# Side-chain swaps in a minibinder for a MarR family regulator

A tyrosine in the C-terminal loop of the target, a MarR family transcriptional regulator, marks a site that mixes hydrophobic helical surfaces with aspartates. A 67-residue minibinder lays two helices across it.

Target sequence: MHMLGRLRAKHFYTPVMADRAMDVMLSLFVGELQSSPVSDTALAVGNMLSPEEATAVIDRLVQAGLVAVSGEEPERRTVGLTPLGSARMRSYVSDYPDV

Starting binder: SKLSAALSELMKKREKYYSIIQKLYDEVVDGGGDDDDVEAVEELYKELYRYFRRELIILLKFALKNQ

Modelled complex:
């Protein structure tokens, strides 16, 4: 949920950058499991990130070797997990504590 | 798919609770609430955010076990 634009980032306590990276990785993992391509615009909207914040998170994940992008245009790129990113998410989710 | 249906139900629940939080935030702002009132609503949002993130991860964990 966006706080309807009027409240974006200016009024809510924003999660730290590490949490935003995990949110993006989770979104990409869901897309992978459903064989559904994910755009950088969908990642931004679905995770309540500005286009600038989404680009920064995605670029950091690309530099870490966890994410790959295709396409040349910002906001129109397809984003996906690399084999390393996919393996990391499978391990993380499988090891996640539950009751 | 079973995963798709479970995700849809979880996202519906999340949207319901986020709508409630939005209404609370609007009431605090429109009612002249102070910084403590705003902070209380923000902490509630943060708690719900962590709860739904955890629920998503647990759902995905069970989906992987059943592949």
């Amino acid at each position: 949920m966006h706080m309807l634009g009027r409240l974006r980032a200016k009024h809510f306590y924003t999660p730290v950058m590490a949490d935003r990276a995990m949110d993006v990785m989770l979104s990409l993992f869901v897309g992978e499991l459903q064989s559904s391509p994910v755009s950088d615009t969908a990642l931004a909207v679905g995770n309540m990130l500005s286009p600038e914040e989404a680009t920064a998170v995605i670029d950091r994940l690309v530099q870490a070797g966890l994410v790959a992008v295709s396409g040349e245009e910002p906001e129109r790129r397809t984003v996906g997990l690399t084999p390393l990113g996919s393996a990391r998410m499978r391990s993380y989710v499988s090891d996640y504590p539950d009751v | 798919s079973k995963l798709s249906a479970a995700l849809s139900e979880l996202m519906k629940k999340r949207e319901k609770y986020y709508s409630i939080i939005q209404k609370l935030y609007d009431e605090v702002v429109d009612g002249g609430g102070d910084d403590d009132d705003v902070e209380a609503v923000e902490e509630l949002y943060k708690e719900l955010y962590r709860y739904f993130r955890r629920e998503l991860i647990i759902l995905l964990k069970f989906a992987l076990k059943n592949q």

All structures here are modelled, and all effects on binding are predicted from those models rather than measured. Each candidate is built on and compared with the reference, the best design so far. Its swaps carry forward only if it becomes the new reference.

1. Would Q22→Y + L56→W leave binding unaffected? No, predicted binding drops sharply. On binder helix 1, position 22 moves from target L4 to Y13. On helix 2, tryptophan presses against target L26 and S27, where leucine only grazed L26 and V30. The pose shifts and binder I58 loses target Y96 and D98, perhaps because of the added bulk.

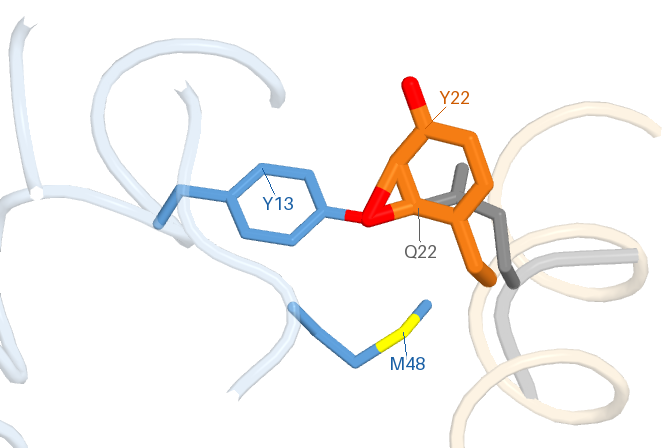
Q22→Y near target Y13 and M48, with the old binder overlaid on the new pose, the old side chain gray, the new one orange and target residues blue. These views use one predicted model apiece and draw its polar contacts as dashes; only those that persist from model to model count as bonds in the text.

2. Is Y18→S + R53→K positive, negative or null for affinity? Negative, the prediction says. Binder R53, on helix 2, formed salt bridges with target D19 and D23; lysine instead meets target L26 and hydrogen-bonds to Y92. Binder position 18 moves from target M1 to M48 as the pose shifts. Keeping the positive charge alone may not be enough.

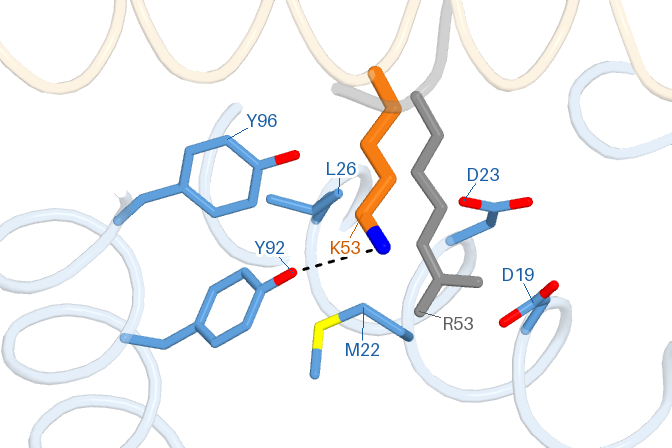
R53→K among target D19, M22, D23, L26 and Y92.

3. Is Q22→F + Y45→F affinity-enhancing, affinity-reducing or neutral? Affinity-enhancing in the model, and it becomes the reference. Binder position 22 trades target L4 for a light touch on M48, while position 45 moves from target F12 and M48 to Y13 and M17. Other models of this design put both rings against target F12 and M48. Shedding polar groups plausibly suits this hydrophobic patch, though neither swap can be credited alone.

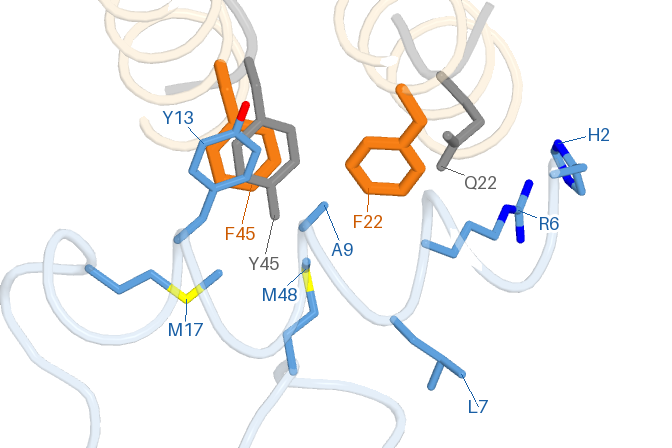
Q22→F + Y45→F near target L7, Y13, M17 and M48.

4. Is Y49→H + I58→L harmful or helpful to the complex? It is predicted to help, so both helix 2 swaps join the reference. Histidine keeps tyrosine's hydrogen bond to target D23 but gives up its packing against M17 and D23. Leucine stays on target Y96 and leaves D98, while binder L56 gains target V30. The helix may seat better, but the contacts offer no clear explanation.

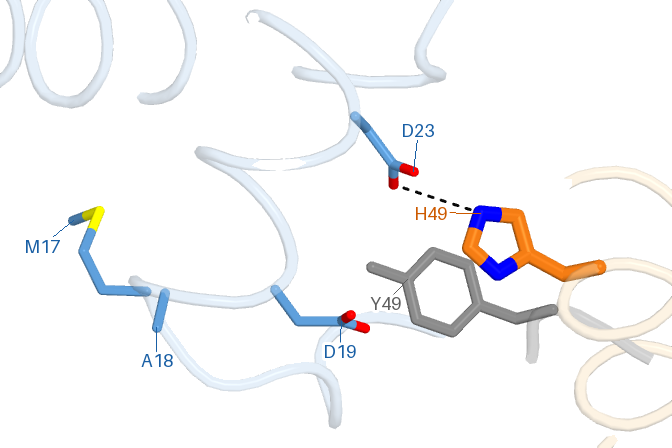
Y49→H beside target M17, D19 and D23.

5. Should I worry that L7→K + Y25→F might hurt binding? Yes, binding is predicted to worsen. On helix 1, position 7 moves from target Q34 to V30, and position 25 keeps target L7 while adding R8, H11 and F12. A charged lysine beside a valine may cost more than the broader packing returns.

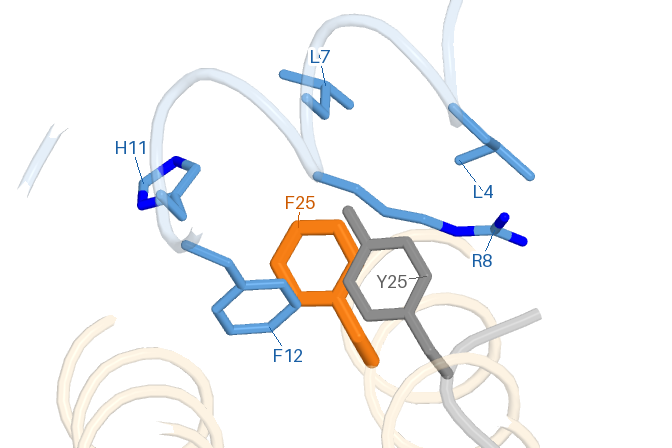
Y25→F near target L7, R8, H11 and F12.

6. Does V38→L + F45→T hold the target more firmly than the reference does? No, less firmly in the model. Binder position 38 has no lasting target contact either way. Threonine at 45 keeps target F12 but loses M48, and binder E42 slips off F12. A small polar side chain probably cannot cover the patch as the ring does.

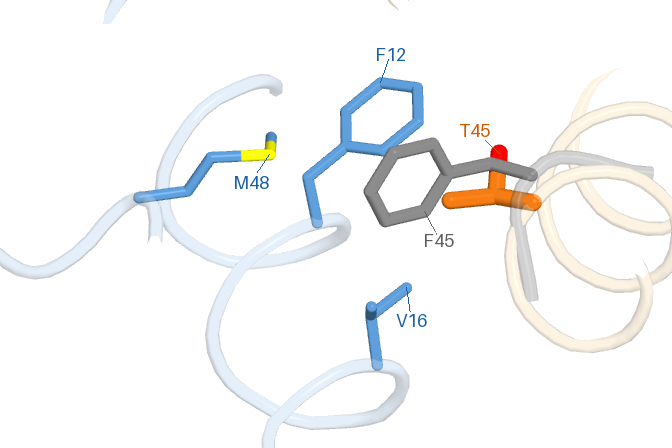
F45→T with target F12, V16 and M48.

7. Is it true that L58→I + L60→N leaves binding unchanged? No, computed binding falls steeply. Binder position 58 loses target Y96, and position 60 moves from target V30 to F29 and V93. Binder L3 and L7 also release target L33 and Q34. Placing a polar amide among hydrophobic residues is a likely cost, and undoing L58 may add to it.

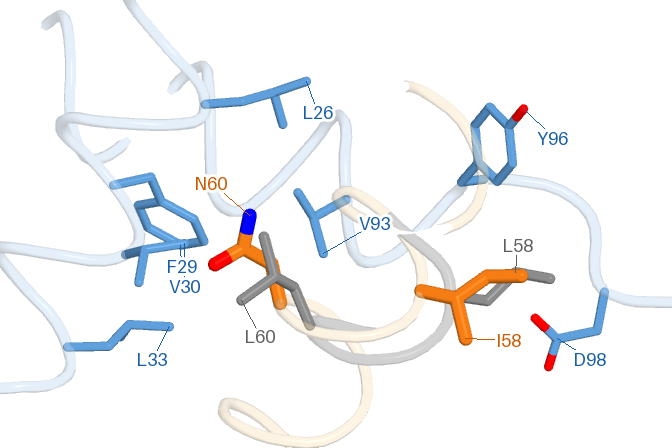
L58→I + L60→N among target F29, V30, V93 and Y96.

8. How does E42→F + L44→T rate for affinity? Most likely null, by prediction, so the reference stays. Phenylalanine retains glutamate's contact with target F12 and adds V16, while binder position 44 remains off the interface. The extra packing brings no evident benefit.

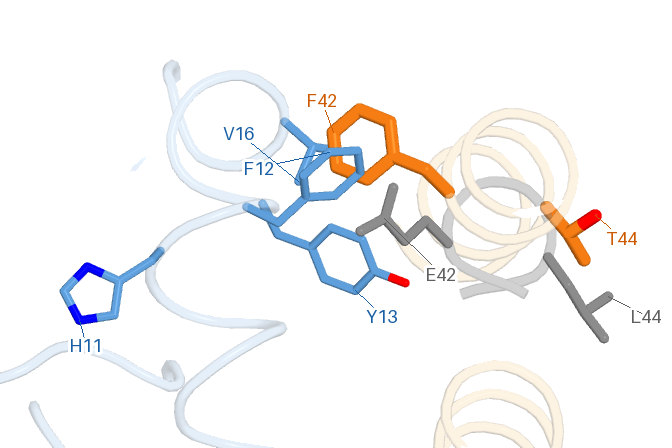
E42→F + L44→T near target H11, F12, Y13 and V16.

9. Does A5→E + L24→R count as enhancing, reducing or neutral? Neutral for predicted affinity, and neither swap is kept. These helix 1 positions have no consistent target contact before or after, which probably explains why they accept charges.

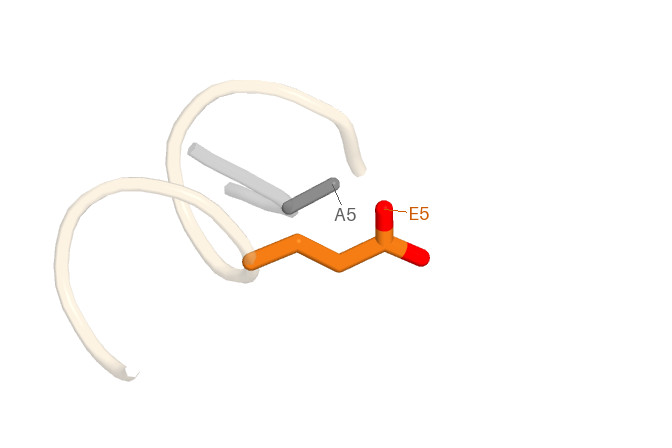
A5→E, with no target residue close enough to draw.

10. Does D37→E + Q67→E help or harm the complex? Neither; the prediction is roughly neutral and the reference stands. Binder position 37 stays away from the target. At the binder's tail, a faint contact with target R90 becomes a salt bridge, which may be worth little at a mobile, water-exposed chain end.

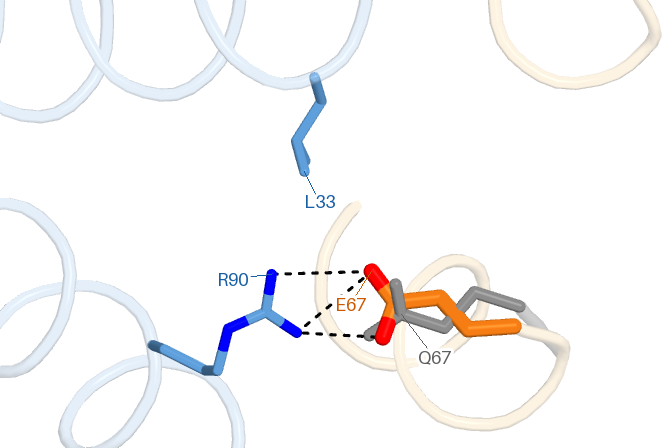
Q67→E near target L33 and R90.

11. Is I20→A + Q67→E cause for concern? No, it seems to leave predicted binding alone, and it is not carried forward. The salt bridge to target R90 forms again, binder position 20 stays off the interface, and binder L56 loses target V30. With a different companion swap, the tail bridge still shows no clear value.

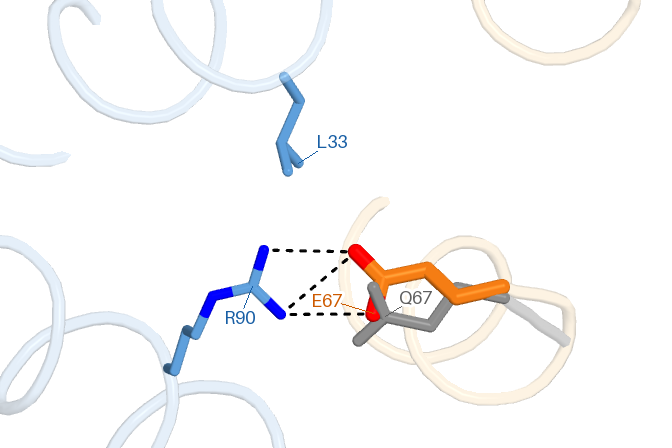
Q67→E alongside target L33 and R90.

12. Would E42→F + Q67→E bind more firmly than the reference? No, about as firmly in the model, so the reference remains. Binder F42 rests against target H11 as well as F12, and binder E67 again bridges to target R90. Both sit toward the ends of the interface, where added contacts may matter less.

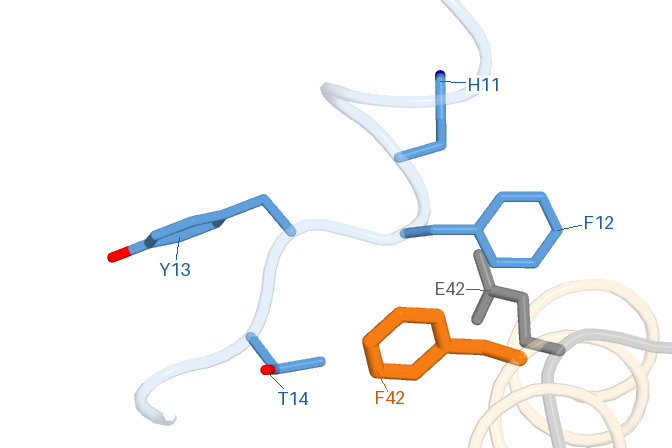
E42→F beside target H11, F12, Y13 and T14.

13. Is binding indifferent to L56→V + K61→L? No, a large drop is predicted. Binder K61, late in helix 2, formed a salt bridge with target D98 and a hydrogen bond to the Y96 backbone. Leucine can make neither and retains only target V93, while the shorter valine at 56 just brushes target V30. Losing the polar anchor is probably costly, though the swaps are not separated.

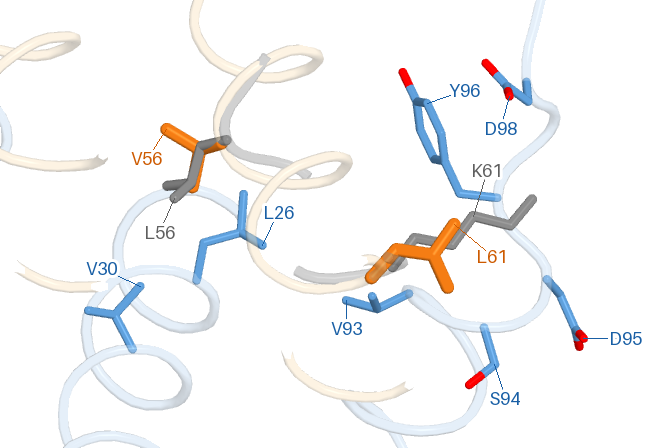
L56→V + K61→L with target V30, V93, Y96 and D98.

14. Is Y18→V + K46→R a plus, a minus or a null for affinity? A null is expected, and both swaps are set aside. Valine still reaches target M48, suggesting that binder position 18 needs no ring. Neither lysine nor arginine at 46 settles against the target.

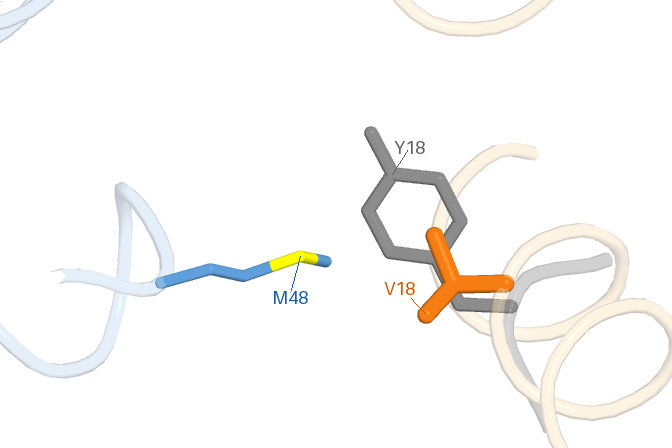
Y18→V next to target M48.

15. Would L3→Y + F45→Y enhance affinity, reduce it or do neither? It reduces predicted affinity. Binder position 3 loses target L33 and finds no replacement. Tyrosine at 45 keeps target F12 but exchanges M48 for Y13. This fits a preference for phenylalanine there, although the lost leucine contact could also be responsible.

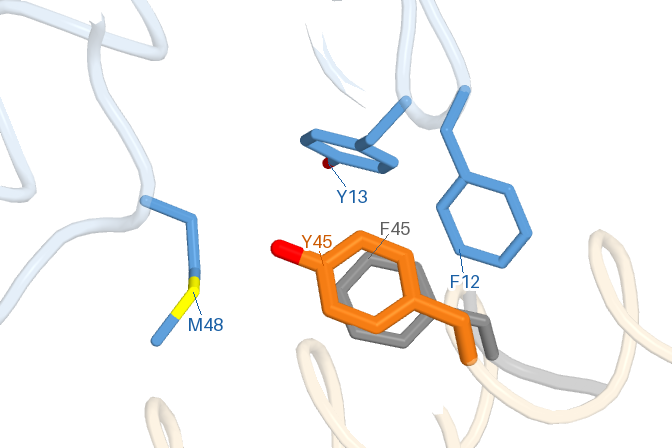
F45→Y near target F12, Y13 and M48.

16. Is D26→Y + R53→S helpful or harmful? Harmful, in the model. Binder position 26 loses target M3. Serine at 53 only skims target D23, giving up the salt bridges to D19 and D23 and the packing against L26. New hydrogen bonds from binder S4 and S8 to target Q34 apparently do not compensate.

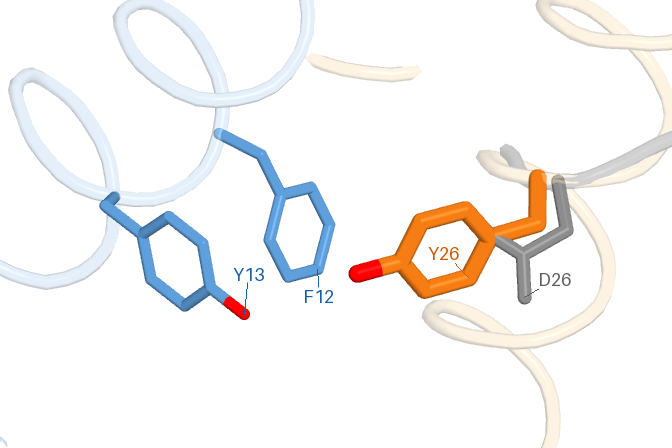
D26→Y near target F12 and Y13, with the old binder overlaid on the new pose.

17. Should I be uneasy about H49→Y + R53→H? Yes, binding is expected to weaken. Tyrosine at 49 lies against target D19 and D23 without the hydrogen bond to D23. Histidine at 53 makes no salt bridges and turns to target M22, Y92 and Y96, hydrogen-bonding to Y92 in a shifted pose. Leaving the aspartates without these polar partners is the likely cost.

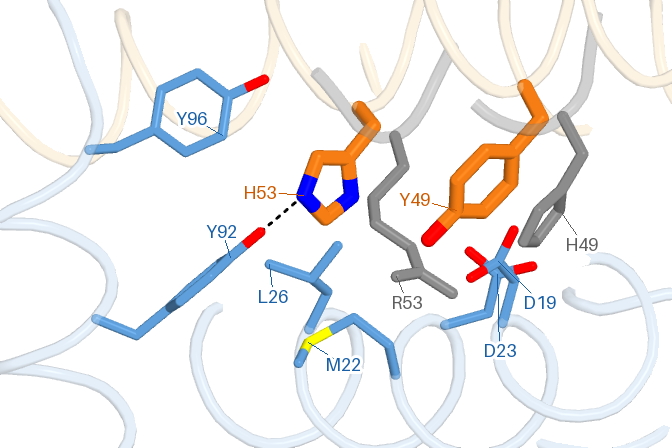
H49→Y + R53→H among target D19, M22, D23, Y92 and Y96.

18. Does K46→T + L60→F give a firmer grip than the reference? No, the predicted grip is far weaker. Binder position 46 remains out of contact. Phenylalanine at 60 keeps target V30 and adds F29, L33 and V93, but binder L3 loses target L33 and binder L64 loses target F29. The ring seems to crowd out its own neighbors.

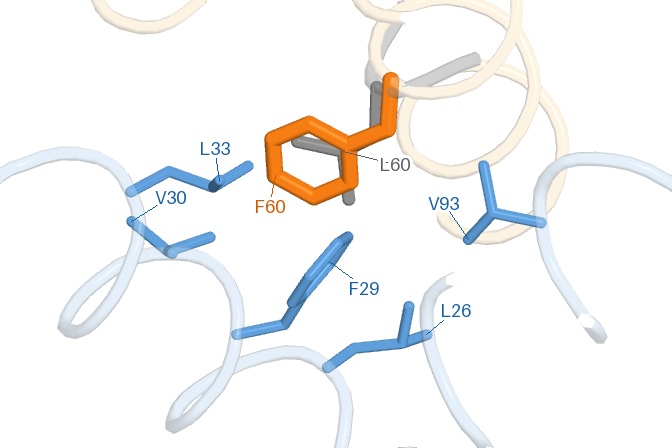
L60→F among target F29, V30, L33 and V93.

19. Would L7→F + K61→R leave binding as it is? No, modelled binding drops. Arginine preserves the salt bridge to target D98 and the hydrogen bond to the Y96 backbone, but no longer packs against D98. Binder position 7 moves from target Q34 to V30, and binder L3 and L58 lose target L33 and Y96, respectively. Either larger side chain could be disturbing the fit.

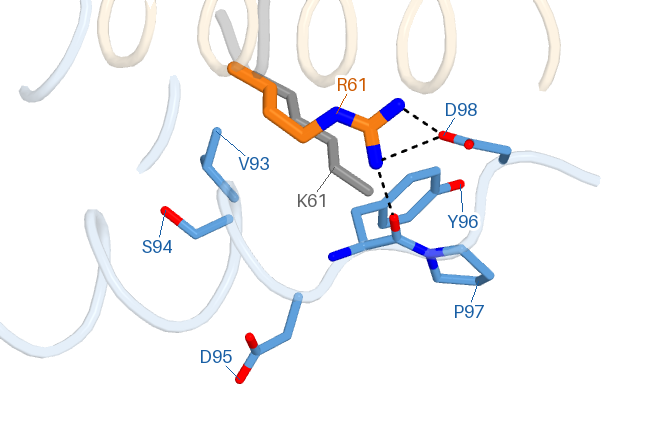
K61→R beside target V93, S94, Y96 and D98.

The best design overall is candidate 4, which carries Q22→F + Y45→F + Y49→H + I58→L. It is predicted to bind better than the starting design, and its interface is modelled with confidence.

Final binder: SKLSAALSELMKKREKYYSIIFKLYDEVVDGGGDDDDVEAVEELFKELHRYFRRELILLLKFALKNQ

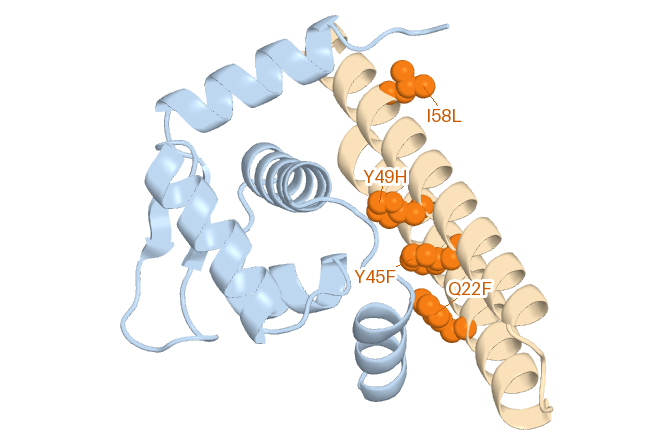
The final complex, with the target pale blue, the binder pale orange and side chains that differ from the start as orange spheres.

So what does this target want from a binder? The predictions favor a helix with two polar anchors. At one, binder R53 bridges target D19 and D23, while binder H49 hydrogen-bonds to D23. At the other, binder K61 engages target D98 and the Y96 backbone, with binder K65 also pairing with D98.

Around these anchors they favor medium-sized aliphatic side chains: binder I57 and L58 against target Y96, binder L60 on target V30, and binder L64 on target F29 and V93. From helix 1, L3 and L7 cover target L33 and Q34. The target's F12 and M48 patch appears to suit plain aromatic rings at binder positions 22 and 45.

Because the swaps come in pairs, lessons about single positions are inferences. Still, the predictions argue against replacing binder R53 or K61, even with another basic residue, against polarity or bulk at 60, and against hydroxyl-bearing side chains at 45. They offer little reward for a ring at 42, a salt bridge at the tail or changes away from the interface.